# Reading a minibinder's interface with a HepT-like domain

An isoleucine near the start of a helix was the landmark of this site on the target, a HepT-like domain-containing protein. An 84-residue minibinder gathered side chains from several of its own segments around it.

Target sequence: MDKLHKQIRAEEENVEIALGNLKQTIEREEKTVIELAAIGTFLHNIYNGVENILKQIIVANGGELPMSGTWHKDLLNLSVSMGIISEELSDELYRYLTFRHFFVHAYGFMIEETQLEDLVNDIPEIWSQFLSETENYLKE

Starting binder sequence: SPMTDKELMKEIFKQMAKEYPGEADTISLLQQNAANPAKSSVTLIRLLMILRKMPGYKSFLKKHNLTKEDIEEYMKKAQERVKQ

All structures and changes in binding described here came from computational prediction, and none was measured in the lab.

That isoleucine, target Ile34, lay against binder Met16, Tyr20, Glu23, Thr26 and Ile50. The binder's second helix ran past target Phe42 and Asn45, while its third and fifth helices met the stretch around target Phe103 and His105. Each step made one edit to the template, meaning the best design up to that point.

## The stretch around target Phe103 and His105

Step 1, M49R in the binder's third helix, was computed to be unfavorable. Methionine had rested against target Tyr107, whereas arginine hydrogen-bonded to the backbone of target Phe103. Binder Arg46 lost its own bond to that backbone, so the edit apparently gave up packing just to transfer a hydrogen bond between neighbors.

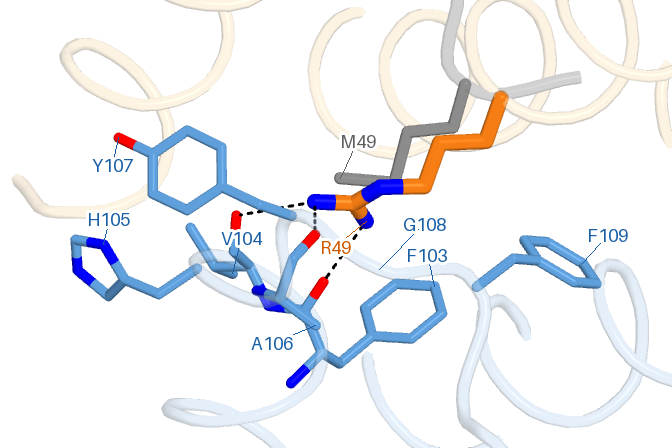
M49R is shown near target Phe103 and Tyr107, with the old side chain in gray, the new one in orange and target residues in blue. Here and below, any dashes link polar atoms that lie close in one sampled model; some don't hold up in repeat predictions, and the text doesn't count them.

In step 2, V82W in the fifth helix was expected to reduce affinity. Valine had touched target Val104 and made a backbone hydrogen bond to target Arg100. Tryptophan spread across target His44, Arg100, Val104 and His105 and bonded to His44, while binder Asp25 gained a salt bridge to target Arg28. However, the backbone bond disappeared, as did binder Lys83's packing against His105. The large ring may have unsettled the end of the helix.

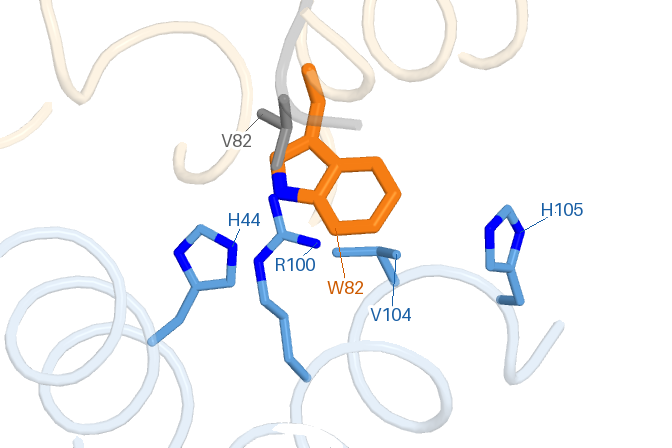
V82W is shown with target His44, Arg100, Val104 and His105.

Step 3, M49L, left predicted affinity about the same. The shorter, branched leucine gave up target Tyr107 and only grazed target Ala106. This suggested that lost packing alone did not explain arginine's penalty here. Methionine stayed.

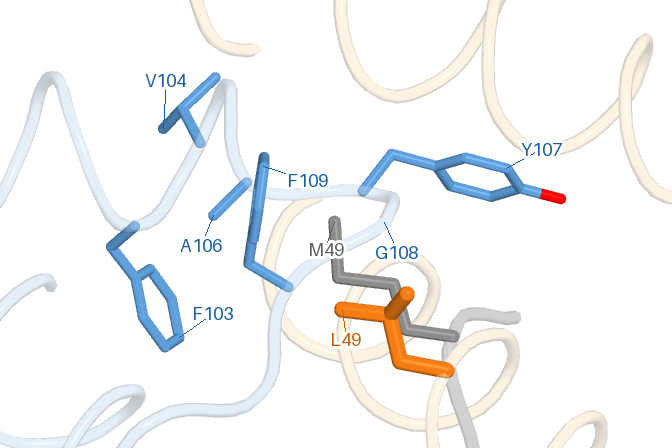
M49L is shown beside target Phe103, Ala106 and Tyr107.

K83D, at the end of the fifth helix, was computed to be favorable in step 4 and entered the template. Lysine had both leaned on target His105 and hydrogen-bonded to it, and aspartate kept only the bond. No new contact accounted for the gain, though removing a positive charge near target Arg100 may have helped.

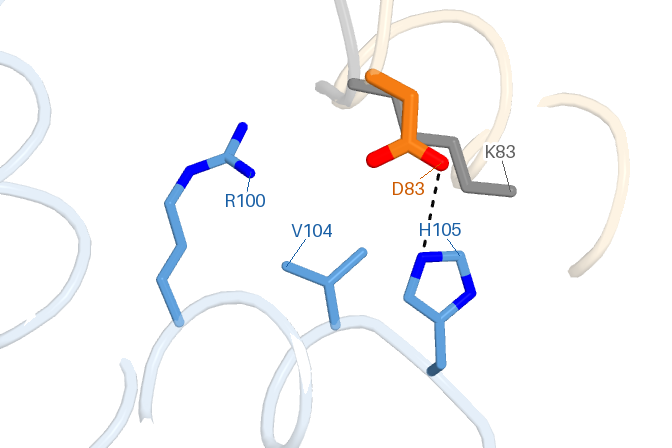
K83D is shown with target Arg100, Val104 and His105.

## The target helix from Ile34 to Asn45

Step 5, N33S in the binder's second helix, was expected to reduce affinity sharply. Both asparagine and serine hydrogen-bonded to target Asn45, so the contacts did not explain the loss. Possibly the smaller serine left space unfilled or made the bond with poorer geometry.

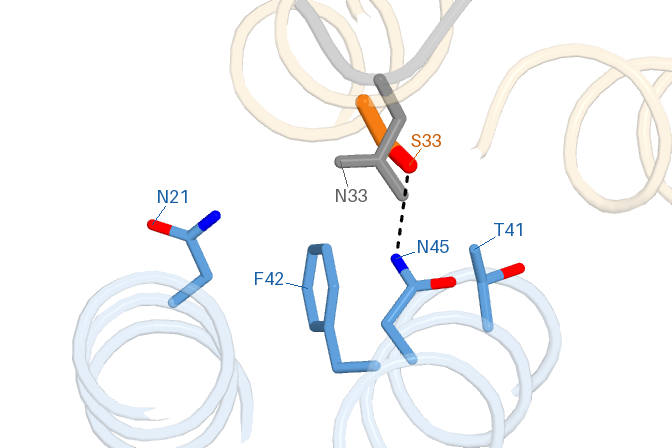
N33S is shown among target Asn21, Thr41, Phe42 and Asn45.

At the same position, N33V was computed to be unfavorable in step 6. Valine's side chain could not hydrogen-bond to target Asn45, and it made only glancing contact with that residue and target Thr41 and Phe42. It seemed too short to replace the bond with useful packing, and the template kept asparagine.

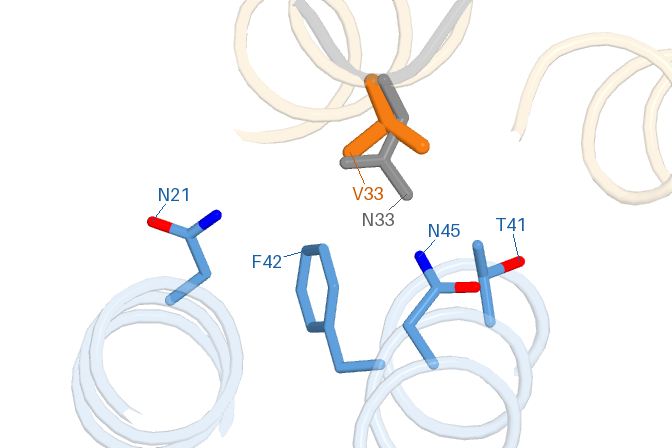
N33V is shown facing target Thr41, Phe42 and Asn45.

Step 7 made E23S in the loop before the second helix, an edit expected to enhance affinity greatly. Glutamate had hydrogen-bonded to target Thr32 but held its negative charge close to target Glu35. Serine kept the Thr32 bond and the contact with target Ile34, and also bonded to Glu35.

Nearby, binder Thr26 gained a hydrogen bond to Glu35, binder Tyr20 settled against Thr32, and the backbone of binder Gly22 bonded to target Arg28. Replacing a repelling carboxylate with a small hydroxyl group probably let the whole loop fit more closely. Ser23 was carried forward.

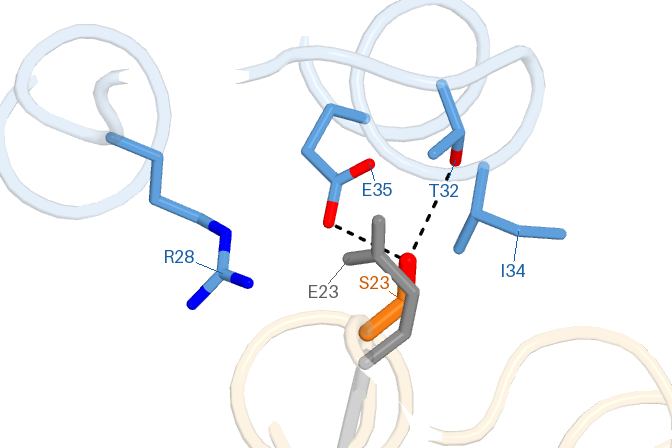
E23S is shown with target Arg28, Thr32, Ile34 and Glu35.

In step 8, L29S in the second helix was computed to be unfavorable. Leucine had spanned target Asn21, Gln24 and Phe42, of which serine reached only Phe42. Farther off, binder Arg46 gained contact with target Ile111, and binder Val82 lost its backbone bond to target Arg100. Leucine's nonpolar bulk likely mattered for covering the surface between the target's helices, and it was retained.

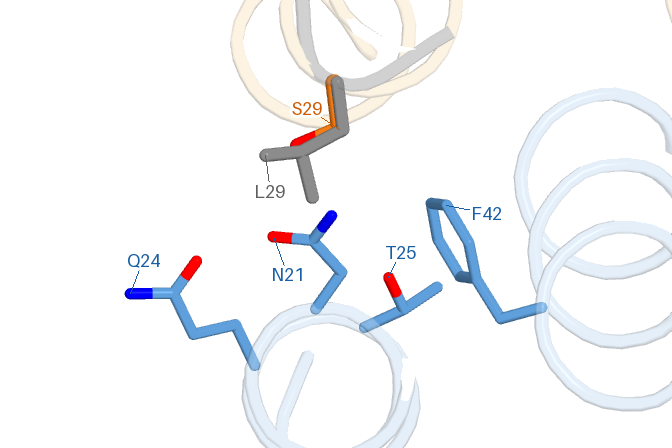
L29S is shown against target Asn21, Gln24 and Phe42.

N33L, in step 9, was computed to be neutral and was not adopted. Leucine exchanged the hydrogen bond to target Asn45 for packing against target Thr41 and Phe42, while binder Leu29 lost touch with target Gln24. Leucine and asparagine have similar shapes, so taken with serine and valine, the result suggested that reach mattered more here than polarity.

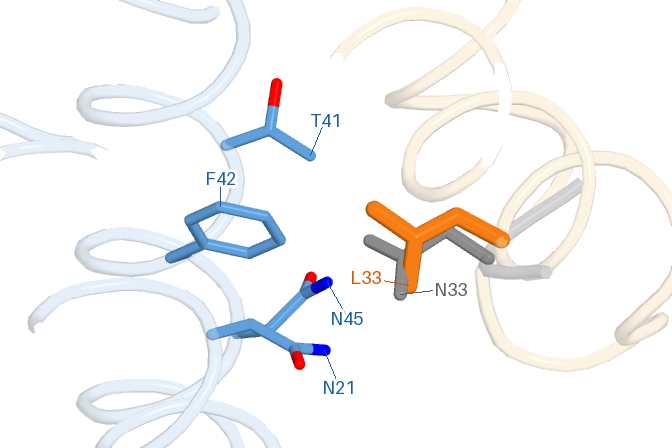
N33L is shown near target Thr41, Phe42 and Asn45.

## Target Phe103 and the surrounding rim

Step 10, R46A in the third helix, was expected to enhance affinity and joined the template. Arginine had lain against target Phe103 and bonded to its backbone, whereas alanine only brushed target Ala37, Thr41 and Phe103. Its neighbors gained contacts, however: binder Met49 met Phe103, and binder Ile50 and Lys53 met target Val33. Removing the long, charged side chain plausibly let the helix seat better, which outweighed the lost bond.

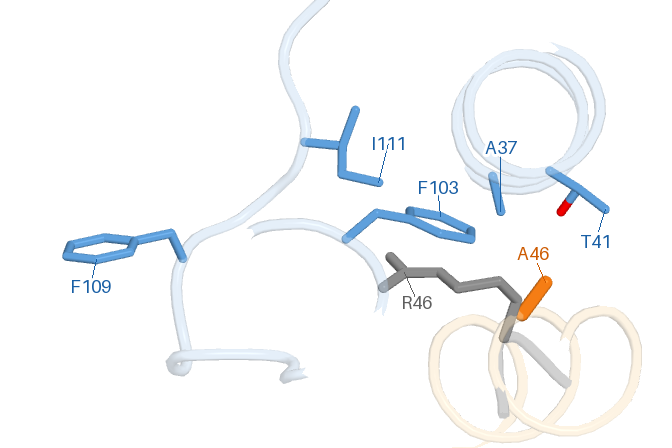
R46A is shown among target Ala37, Thr41 and Phe103.

Predicted affinity held steady with Y20H in step 11. In the loop after the binder's first helix, tyrosine had covered target Thr32, Val33 and Ile34. Histidine kept Thr32 and Ile34, so a smaller ring appeared sufficient. The template retained tyrosine.

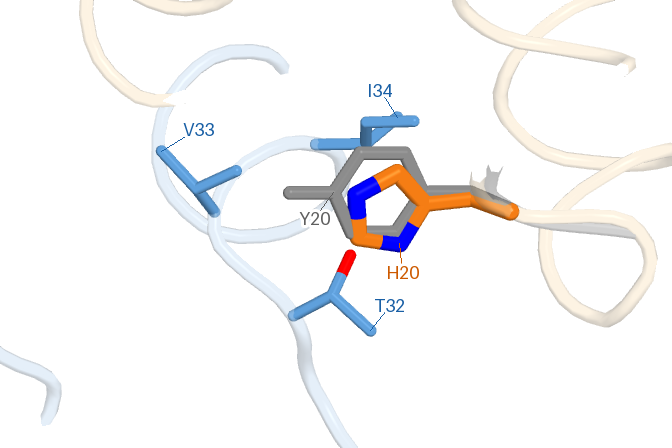
Y20H is shown beside target Thr32, Val33 and Ile34.

Step 12, M75I in the fifth helix, was computed to be neutral and was set aside. Although Met75 had touched target Tyr107 in the starting design, it had no consistent partner on the target by this stage, and neither did isoleucine. A new contact between binder Lys53 and target Phe109 brought no evident benefit.

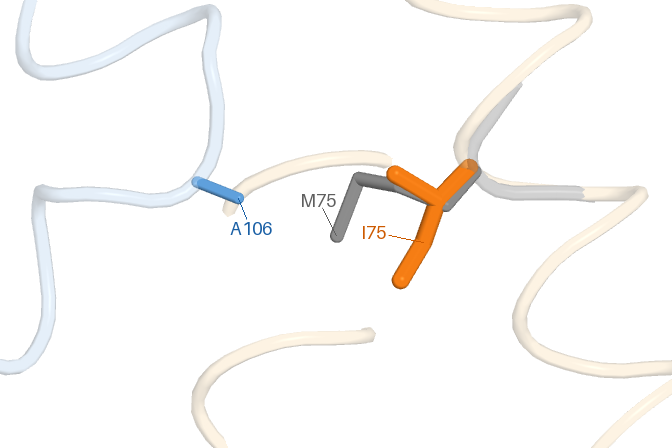
M75I is shown with target Ala106.

D25L, early in the second helix, made little difference to expected affinity in step 13. The template's aspartate formed a salt bridge with target Arg28. Leucine merely skimmed Arg28 and target Gln24, and binder Leu29 lost its Gln24 contact. Salt bridges at an interface's edge often contribute little because water competes for both charges, which may have applied here. Aspartate remained.

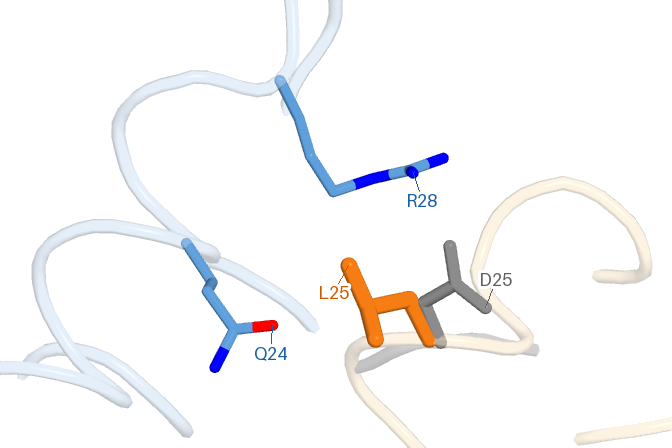
D25L is shown next to target Gln24 and Arg28.

## Around target His44 and His105

In step 14, D83N was computed to be neutral, leaving the template unchanged. Asparagine preserved the hydrogen bond to target His105, and binder Lys53 gained one to the backbone of target Gly108. A negative charge therefore seemed unnecessary at binder position 83.

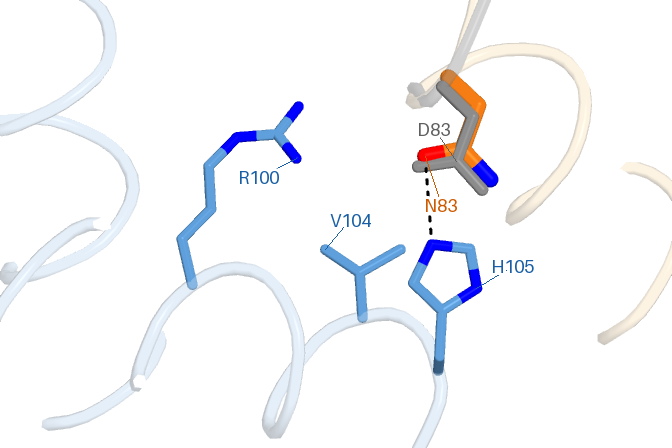
D83N is shown near target Arg100, Val104 and His105.

Step 15, V42S in the third helix, was expected neither to enhance nor to reduce affinity. Valine had touched target His44 and Phe103, while serine touched only His44. The Phe103 contact from this position appeared dispensable, though valine stayed in the template.

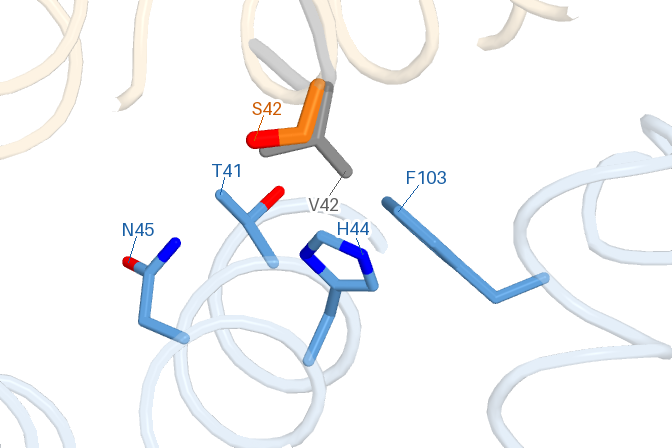
V42S is shown with target Thr41, His44, Asn45 and Phe103.

With D83V in step 16, computed affinity was again about level, and aspartate was kept. Valine replaced the hydrogen bond with packing against target Val104 and His105, while binder Gln79 stopped packing against Val104. Since aspartate, asparagine and valine fared alike, the earlier gain at this position most likely came from removing lysine's charge or length.

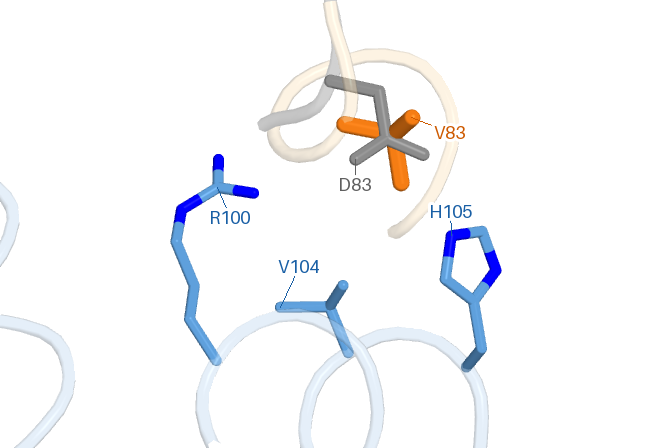
D83V is shown beside target Arg100, Val104 and His105.

## From target Ala37 toward Arg28

Step 17, A46L, was computed to be strongly unfavorable. Leucine pressed against target Ala37 and Phe103, which alanine had only brushed, and binder Arg52 gained packing and a hydrogen bond with target Tyr107. Yet binder Ile50 lost target Val33, a contact that had arrived with alanine. Both leucine and arginine thus fared worse than alanine, suggesting that bulk here shifted the third helix out of its best position, whatever contacts it added. Ala46 stayed.

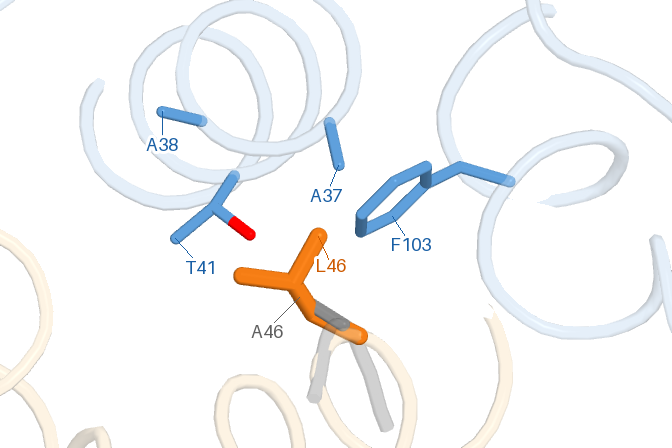
A46L is shown among target Ala37, Ala38, Thr41 and Phe103.

Farther along the third helix, K53N left expected affinity essentially unchanged in step 18 and was not kept. Lysine had reached target Val33 and Met110, and the shorter asparagine reached only Met110. Neither the positive charge nor this position's contact with Val33 seemed essential.

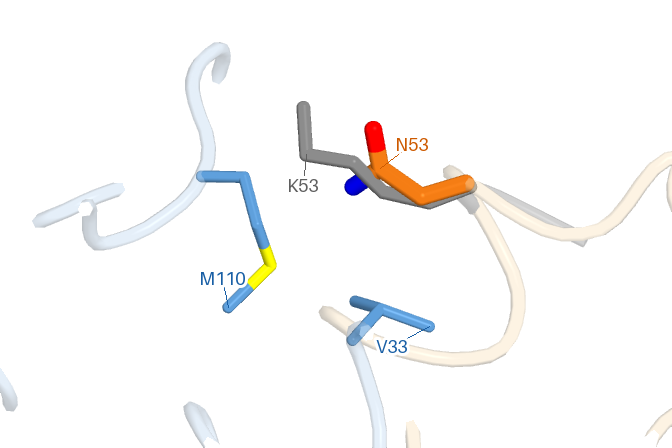
K53N is shown with target Val33 and Met110.

Step 19, D25W, was computed to be neutral and was not carried forward. Tryptophan gave up the salt bridge to target Arg28 and instead lay against target Gln24 and hydrogen-bonded to it. Binder Leu29 again lost its Gln24 contact. The gains and losses may have canceled, although the similar result with leucine pointed to a generally tolerant position.

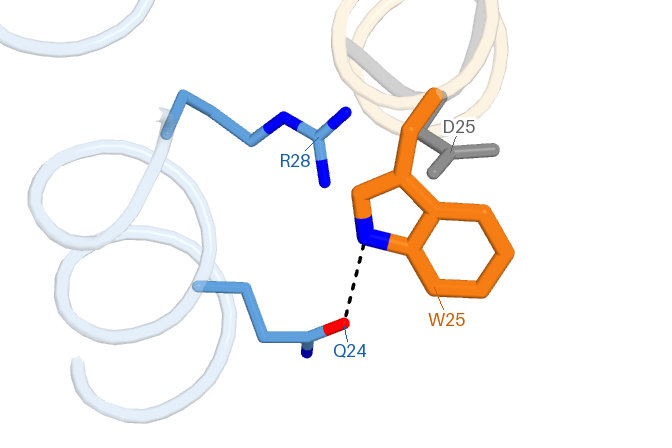
D25W is shown beside target Gln24 and Arg28.

## The whole interface

The best design overall carried E23S, R46A and K83D, and it was predicted to bind far better than the starting design.

Final binder sequence: SPMTDKELMKEIFKQMAKEYPGSADTISLLQQNAANPAKSSVTLIALLMILRKMPGYKSFLKKHNLTKEDIEEYMKKAQERVDQ

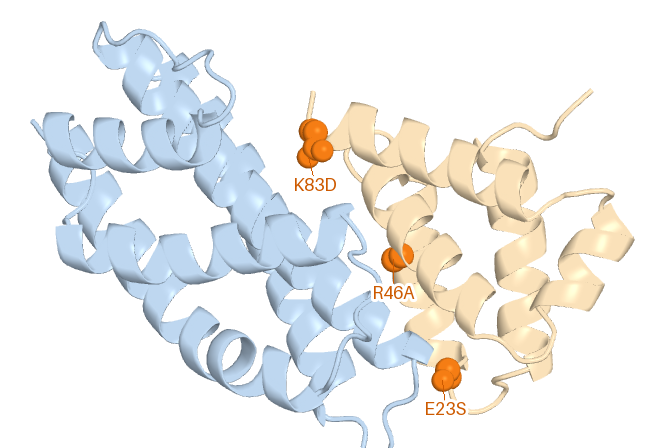
The final complex is shown with the target in pale blue, the binder in pale orange and the side chains changed by E23S, R46A and K83D as orange spheres.

The predictions favored a binder that surrounded target Ile34 with largely nonpolar side chains, here Met16, Tyr20, Thr26, Ile27 and Ile50. Of these, only Tyr20 was edited, and histidine served about as well. Beside that cluster, they favored a small hydrogen-bond donor at binder position 23, facing target Thr32 and Glu35. The second helix did best with leucine's bulk at position 29 and a side chain with the reach of asparagine or leucine at position 33.

In the third helix, the predictions preferred alanine at position 46, with binder Met49 and Ile50 supplying the packing against target Phe103 and Val33. In the fifth helix, they preferred valine to tryptophan at position 82, and a short side chain without positive charge at position 83, next to target His105. Binder positions 25, 42, 53 and 75 tolerated the edits tried.

The predictions disfavored a negative charge beside target Glu35, arginine at binder position 49, lysine at 83, undersized side chains at 29 and 33, and bulky ones at 46 and 82. Across the site, they tended to reward side chains that let their neighbors fit, even when a larger residue made more contacts of its own.